# Substitutions in a minibinder against a Prevotella LytTR family protein

The target was a LytTR family DNA-binding domain-containing protein from Prevotella, and the sequence used may represent just one of its domains. The site considered here comprised its N-terminal strands, the adjoining loops and a nearby helical surface.

Target sequence: MKLKLYNRDEIFLVNLDTVLYFKAEDHYTSVYYAKDTKQFLPFWLSQLEEAIKNQTNSSESFVRAGRSHLLNFEKVVHVSVAKETVTMYDNVDTFVTVHVSRSVVKDLAKIMKDGESKDKSCRGGEKKFHKPSTGLDFIF

Starting binder sequence: GPEISEEEREELFEIFEELLEELRERGLITDEEKEEAREAIENDLSVIFVEGDDGEVSFIIIPN

The two are predicted to dock like this:
Amino acid sequence: MKLKLYNRDEIFLVNLDTVLYFKAEDHYTSVYYAKDTKQFLPFWLSQLEEAIKNQTNSSESFVRAGRSHLLNFEKVVHVSVAKETVTMYDNVDTFVTVHVSRSVVKDLAKIMKDGESKDKSCRGGEKKFHKPSTGLDFIF
Amino acid sequence: GPEISEEEREELFEIFEELLEELRERGLITDEEKEEAREAIENDLSVIFVEGDDGEVSFIIIPN
Repeated sequence: MKLKLYNRDEIFLVNLDTVLYFKAEDHYTSVYYAKDTKQFLPFWLSQLEEAIKNQTNSSESFVRAGRSHLLNFEKVVHVSVAKETVTMYDNVDTFVTVHVSRSVVKDLAKIMKDGESKDKSCRGGEKKFHKPSTGLDFIF
Repeated sequence: GPEISEEEREELFEIFEELLEELRERGLITDEEKEEAREAIENDLSVIFVEGDDGEVSFIIIPN
């Protein structure tokens, strides 16, 4: 899945298959790739999330984690409630760990358990992957 | 870097119009959608296209 983003001055291309996560900044979004490689997009995280989720066959690939993170759920390989972490793997050689709140980690763990038991191809009555985060998620 | 000129902006707009025409010719967007996206860029808005794995295209317009 690819994003092509246009404004009057710039063109951005993002291959979503290579993204580990998005992080909201004050007036832009950081896109994190493997090996501390990142890209800046002059768009809000919510606008990127909306664009991605409007694609009917791809809306479950990215999961909102609190106010400031949108994770590529296909890259998530480990969560730890005790450590308050999520670890993503680029399928080559790079692991990236982010800190999120304990409640976000618990919500991700539930999705990981259900996703392994419930195939996304069973789409009757399917709800979007949308986990509302509490205000405390941004304190941590 | 230096700010781009109006002539350079017109060249970028032509590239964008060529993309819209290609998407329309491939039947990935309608004539209405093409015109909406074109007008958005003319009015200094931004457009985000998403190409799905099945080759379908959608877009949103970002208001200022």

The 64-residue starting binder had no reliably predicted position on the target. Each round applied substitutions to the best design so far. All structures and changes in binding came from computation, and none was measured.

## Round 1: S46A and E51D

With S46A and E51D, both in the binder's first strand, the design scored below the start. One substitution removed a hydroxyl and the other shortened an acidic side chain. Neither design docked convincingly, so no contact could explain the difference, and both substitutions were dropped.

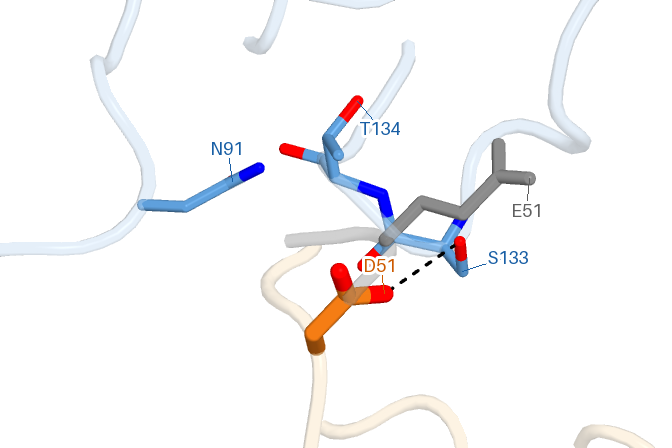
E51D near target N91, S133 and T134, with the old binder laid onto the new pose, the old side chain gray, the new one orange and target residues blue. In every panel, a dashed line is a polar contact in that particular model; a bond that most other predictions lack is treated as absent in the text.

## Round 2: F16V and D54N

The pair F16V and D54N also scored below the start and was discarded. The binder gave up an aromatic ring in its first helix and a negative charge in a loop. Its placement remained uncertain, leaving the cause unknown.

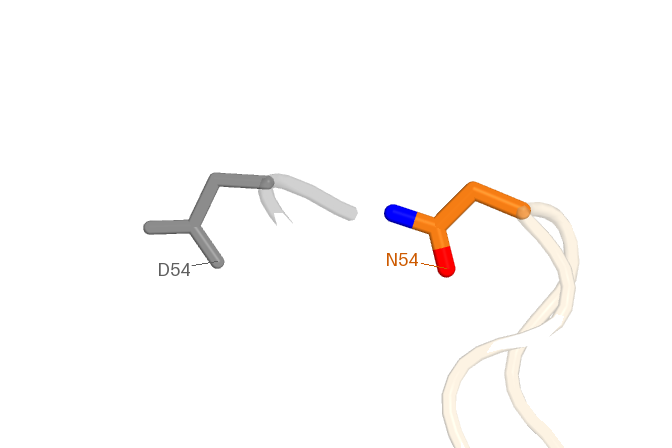
D54N, with the old binder laid onto the new pose and no target residue close enough to draw.

## Round 3: I15L and V50E

I15L and V50E weakened the modelled interaction. The first reshaped a hydrophobic side chain in the binder's first helix, and the second put a charge in its first strand. There was still no dependable pose to interpret, and the starting design was retained.

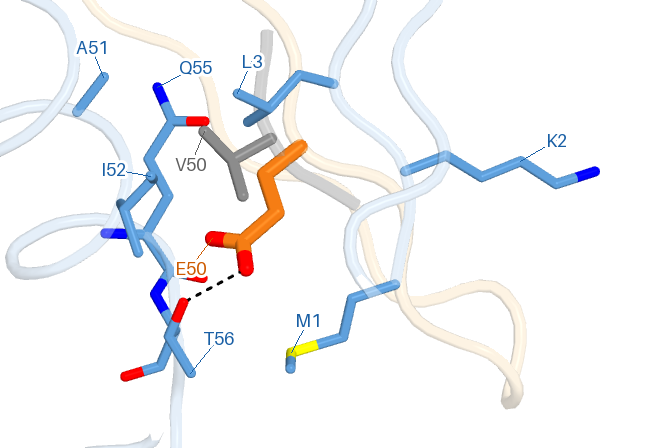
V50E among target residues including M1, L3, I52 and Q55.

## Round 4: L19Y and S58T

With L19Y and S58T, the modelled interaction became far stronger, and this became the best design so far. The binder now had a well-defined pose. Its Y19, in the first helix, lay against target K4 and Y6, while its T58, in the second strand, rested on target Q55.

Tyrosine offers a broad face to both an aromatic ring and the hydrocarbon portion of lysine. Threonine adds a methyl group to serine and favors strand conformations. Either property could have helped, but the substitutions arrived together and their shares could not be separated.

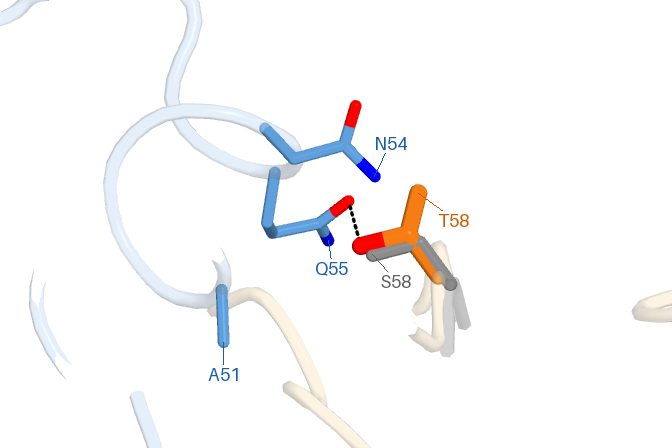
S58T beside target A51, N54 and Q55.

## Round 5: V50L and I62V

The variant carrying V50L and I62V scored above the best design so far and replaced it. In the binder's first strand, V50 had touched target M1, L3, A51 and Q55. L50 kept L3 and Q55, reached I52 in place of the others, and formed a backbone hydrogen bond to Q55. In the second strand, V62 retained the contact I62 had made with target Q47 and added F43.

Elsewhere, binder I41 met target R8, and binder E56 met Q55. The pair seemed to improve the hydrophobic fit by lengthening one side chain and shortening another.

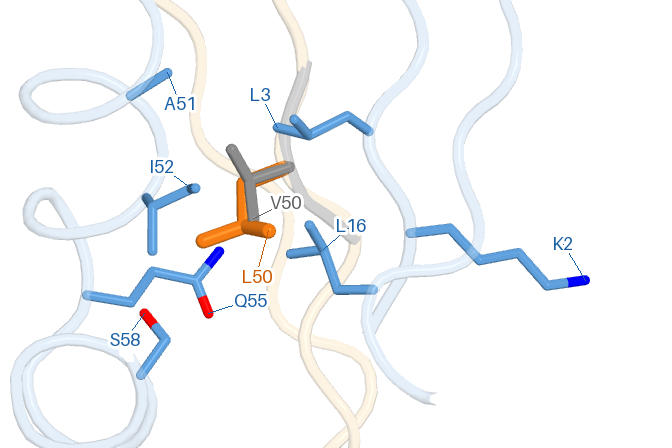
V50L surrounded by target residues including L3, A51, I52 and Q55.

## Round 6: D31A and I41H

D31A and I41H left the modelled interaction essentially unchanged and were not adopted. Both lay in the binder's second helix, where position 31 had no persistent target contact in either form. I41 had rested against target Y6, N7 and R8, whereas H41 touched only N7 and hydrogen-bonded to its backbone. The new polar bond may have offset the lost packing.

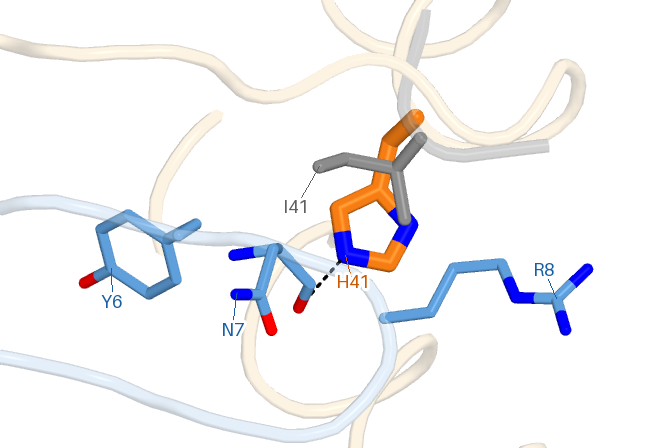
I41H next to target Y6, N7 and R8.

## Round 7: E3H, I4A, G52R and F59Y

Together, E3H, I4A, G52R and F59Y strengthened the modelled interaction, and all were carried forward. In the binder's N-terminal loop, E3 had lacked a regular partner, but H3 hydrogen-bonded to target D9. A4 preserved the packing of I4 on D9 and added a backbone hydrogen bond to it. Removing a negative charge near this aspartate plausibly helped.

Binder Y59, in the second strand, made a backbone hydrogen bond to target N54, which F59 had only grazed. R52 in the first strand, like the glycine before it, merely brushed target M1 and Q55. The gain came despite binder L50 and E56 losing their hold on Q55, and it could not be assigned to any single substitution.

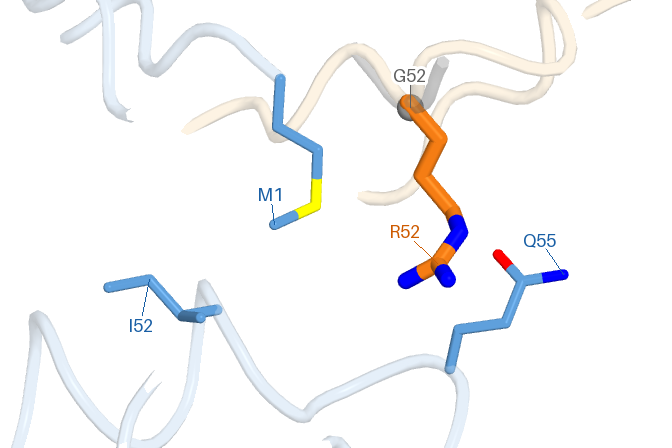
G52R near target M1, I52 and Q55.

## Round 8: E56R and V62L

E56R and V62L, both in the binder's second strand, gave a weaker modelled interaction and were rejected. Position 56 made no lasting target contact with either charge, and L62 touched target F43 and Q47 just as V62 had. However, binder A4 lost its backbone hydrogen bond to target D9, and binder T58 left Q55. The bulkier leucine may have shifted the binder's seating, although an effect of the charge reversal could not be excluded.

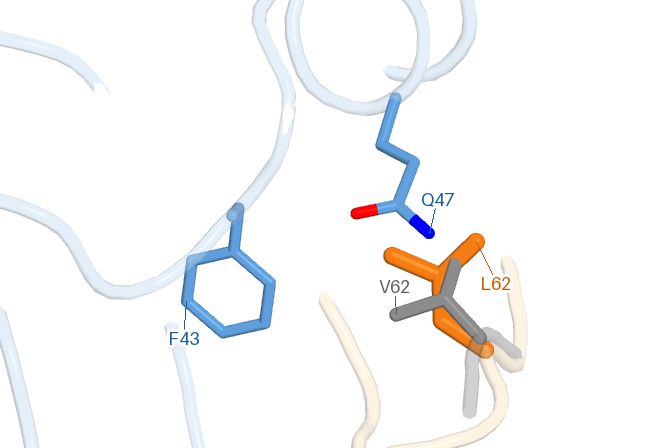
V62L against target F43 and Q47.

## Round 9: E56Y and P63Y

Introducing E56Y and P63Y produced a design that scored below the best design so far and was set aside. Neither tyrosine found a steady partner, and the faint contact of binder loop residue P63 with target Q47 disappeared. Binder H3 and A4 also lost their hydrogen bonds to target D9. The added rings thus supplied no evident packing to compensate.

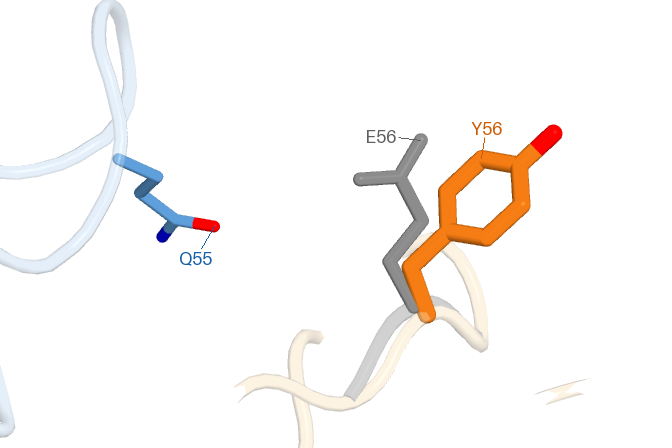
E56Y with target Q55.

## Round 10: E6K, I48V, E56K and I60V

The modelled interaction weakened with E6K, I48V, E56K and I60V, and none was kept. The lysines, in the binder's first helix and second strand, stayed clear of the target like the glutamates they replaced. Binder V48 still met target L5, F43 and A51, and binder V60 still met E50 and A51.

These unchanged partners did not explain the decline. The shorter valines may have filled the space between the binder's strands and the target less completely, or the shift in charge may have mattered.

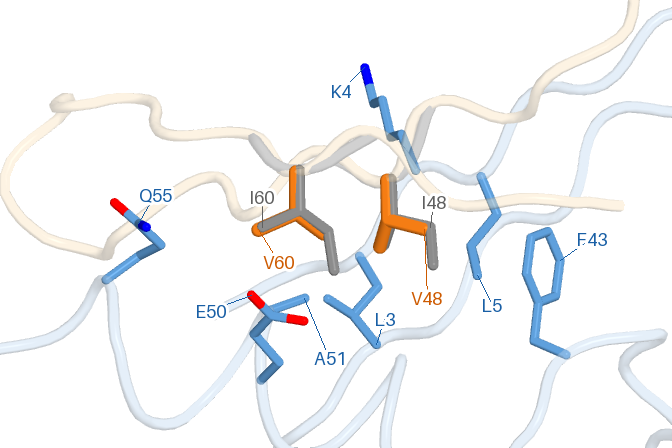
I48V and I60V facing target residues including L5, F43, E50 and A51.

## Round 11: S46F, I48M, F49V and R52Y

A design with S46F, I48M, F49V and R52Y, all in the binder's first strand, scored far below the best design so far and was discarded. F46 spread over target L5, Y6, N7, F12 and P42 but left F43, the serine's partner. M48 kept target L5 and F43 while exchanging A51 for L3. V49 preserved the backbone pairing with target K4 but lost the packing on Y6. Y52 lay against target M1, Q55 and S58 and hydrogen-bonded to the backbone of A51.

Binder E6 and L12 gained a salt bridge and packing, respectively, with target R8, but binder H3 and A4 let go of D9. The many new contacts apparently did not make up for those displaced.

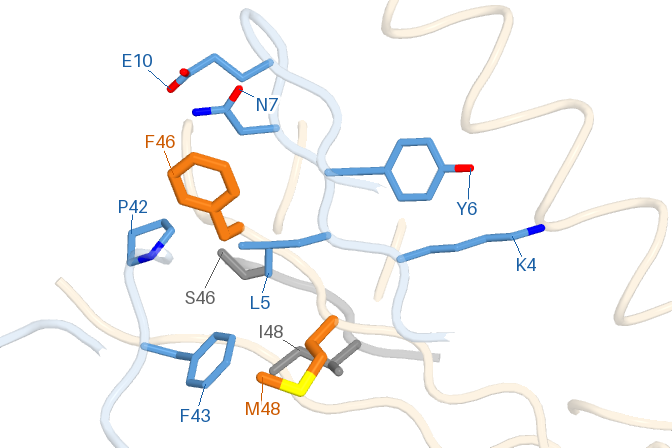
I48M and S46F among target residues including L5, Y6, N7, P42 and F43.

## Round 12: I48F and E56F

I48F and E56F made the modelled interaction weaker, so the best design so far stood. Binder F48 kept the isoleucine's partners and also reached target Q47 and L48, while F56 found none. Meanwhile, binder S46, L50 and T58 lost their packing on target F43, L3 and Q55, respectively. A ring at position 48 may have been too large, propping neighboring residues away from the surface.

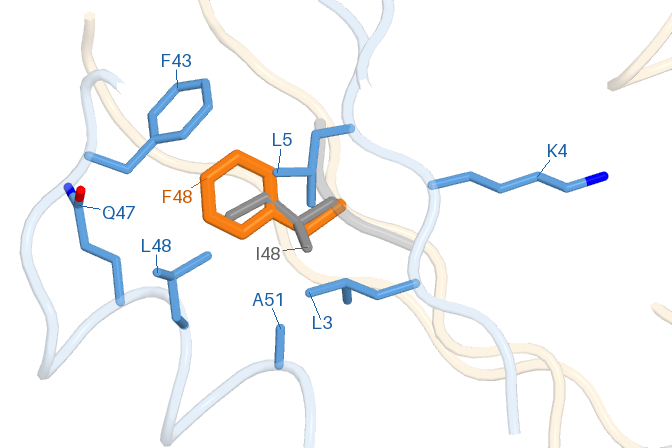
I48F among target residues including L5, F43, Q47, L48 and A51.

## Round 13: R52Y and I60N

With R52Y and I60N, the modelled interaction was far weaker, and the pair was rejected. The binder no longer had a reliable pose. Its I60 had covered target E50 and A51, a surface where a polar amide would probably be a poor replacement. Since Y52 had been compatible with a defined pose in round 11, I60N was the likelier cause of this loss, though it was not tested alone.

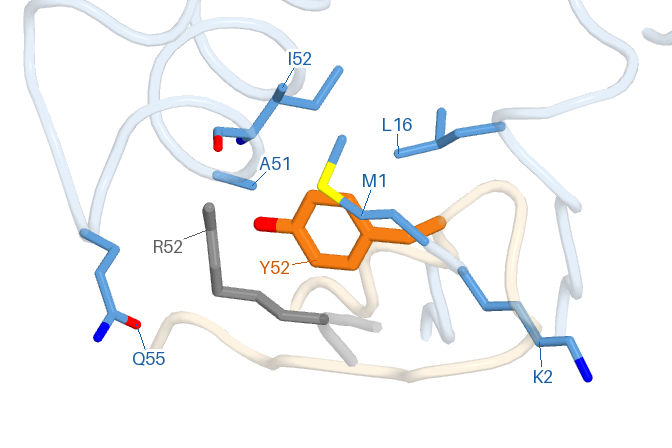
R52Y near target M1, A51, I52 and Q55, with the variant laid onto the earlier design's pose.

## Round 14: S46H and F49L

The combination of S46H and F49L scored far below the best design so far and went no further. Binder H46 touched target N7 as well as F43. L49 maintained both the backbone pairing with target K4 and the contact with Y6, while binder D53 stopped packing on M1. These modest changes hardly accounted for so large a drop. Histidine may have crowded the interface, and leucine may have matched the tyrosine ring less well than phenylalanine did.

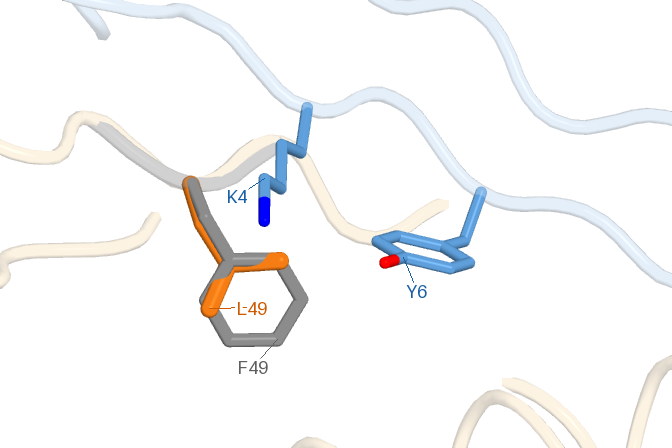
F49L beside target K4 and Y6.

## Round 15: A40R and T58S

A40R and T58S greatly weakened the modelled interaction and were dropped. The binder's placement became uncertain again. A40, in its second helix, had made no consistent target contact, whereas T58 had rested on target Q55. Losing the pose on returning to serine agreed with a role for threonine in round 4, but the large arginine could also have disturbed the binder's fold.

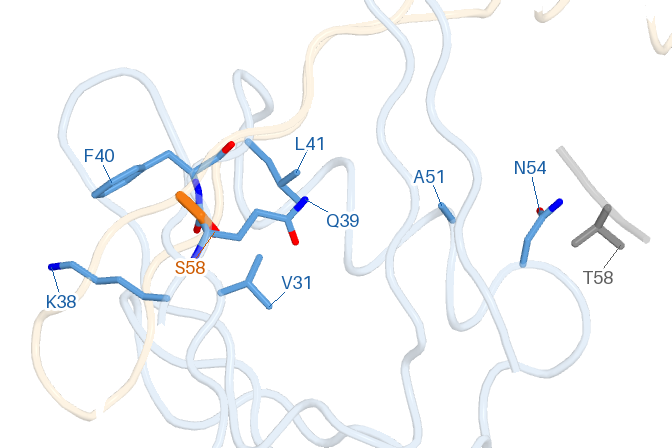
T58S with target residues including F40, L41, A51 and N54, the variant laid onto the earlier design's pose.

## Round 16: F16Y, D44Y, T58D and N64V

The variant with F16Y, D44Y, T58D and N64V scored far below the best design so far and was not retained. It too lacked a credible pose. Previously, binder F16 had packed on target Y6, loop residue D44 had formed a salt bridge with R8, T58 had touched Q55, and the terminal N64 had skimmed N7. Removing the salt bridge and placing a charge at position 58 were both plausible liabilities.

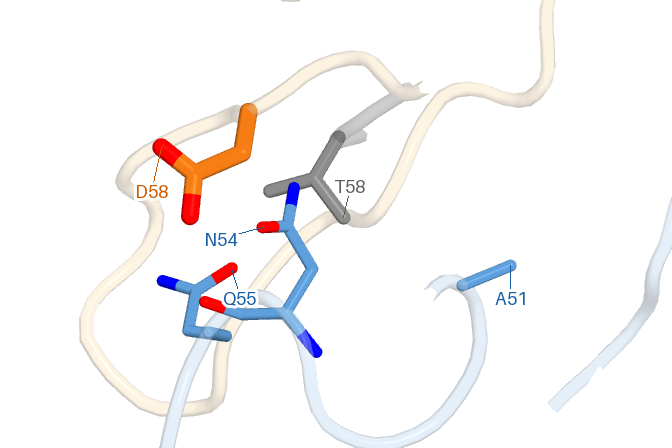
T58D near target A51, N54 and Q55, with the variant laid onto the earlier design's pose.

## Round 17: A4M and F49L

A4M and F49L yielded a weaker modelled interaction and were also declined. Binder M4 still touched target D9, but the hydrogen bonds from positions 3 and 4 were gone. Binder L49 again kept its contacts with target K4 and Y6. The decline was smaller than in round 14, suggesting that S46H had contributed there, although F49L was never examined alone.

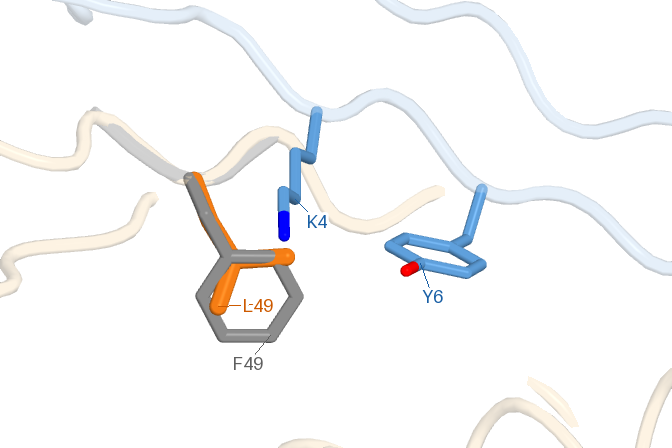
F49L alongside target K4 and Y6.

## What the predictions favored

The best design overall came from round 7 and carried E3H, I4A, L19Y, V50L, G52R, S58T, F59Y and I62V. It scored far above the start and had a confidently predicted interface.

Final binder sequence: GPHASEEEREELFEIFEEYLEELRERGLITDEEKEEAREAIENDLSVIFLERDDGEVTYIIVPN

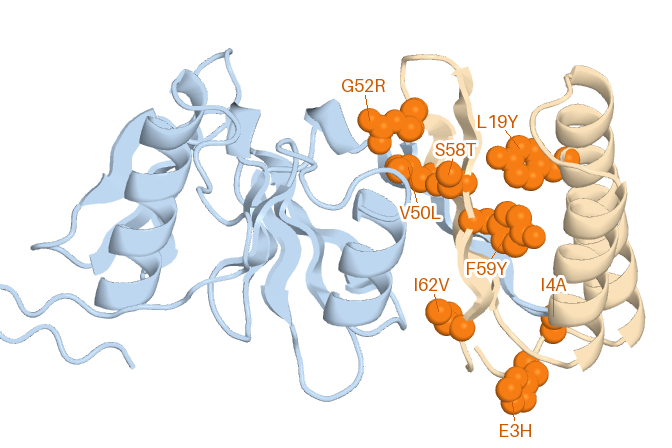
The final complex, with the target pale blue, the binder pale orange and side chains that differ from the start as orange spheres.

The predictions favored a binder that extended the target's sheet, with the backbones of binder V47, F49 and E51 paired to target Y6, K4 and K2. Aromatic binder residues F16, Y19 and F49 gathered around target Y6. Medium-sized aliphatic residues suited the neighboring surface: binder I48 on target L5, F43 and A51, L50 on M1, L3 and I52, I60 on E50 and A51, and V62 on F43 and Q47.

Around this core, the models favored complementary polar groups. Binder D44, E51 and R9 formed salt bridges with target R8, K4 and D9, respectively. Binder H3 and the backbone of a small A4 hydrogen-bonded to target D9, T58 rested on Q55, and Y59 made a backbone hydrogen bond to N54.

Although the substitutions were always tested in groups, the predictions argued against bulky residues at binder positions 46 and 48, a polar residue at 60, and replacing F49 or T58. Changes at position 56 bought no target contact. Overall, the models favored side chains sized to fit without displacing their neighbors.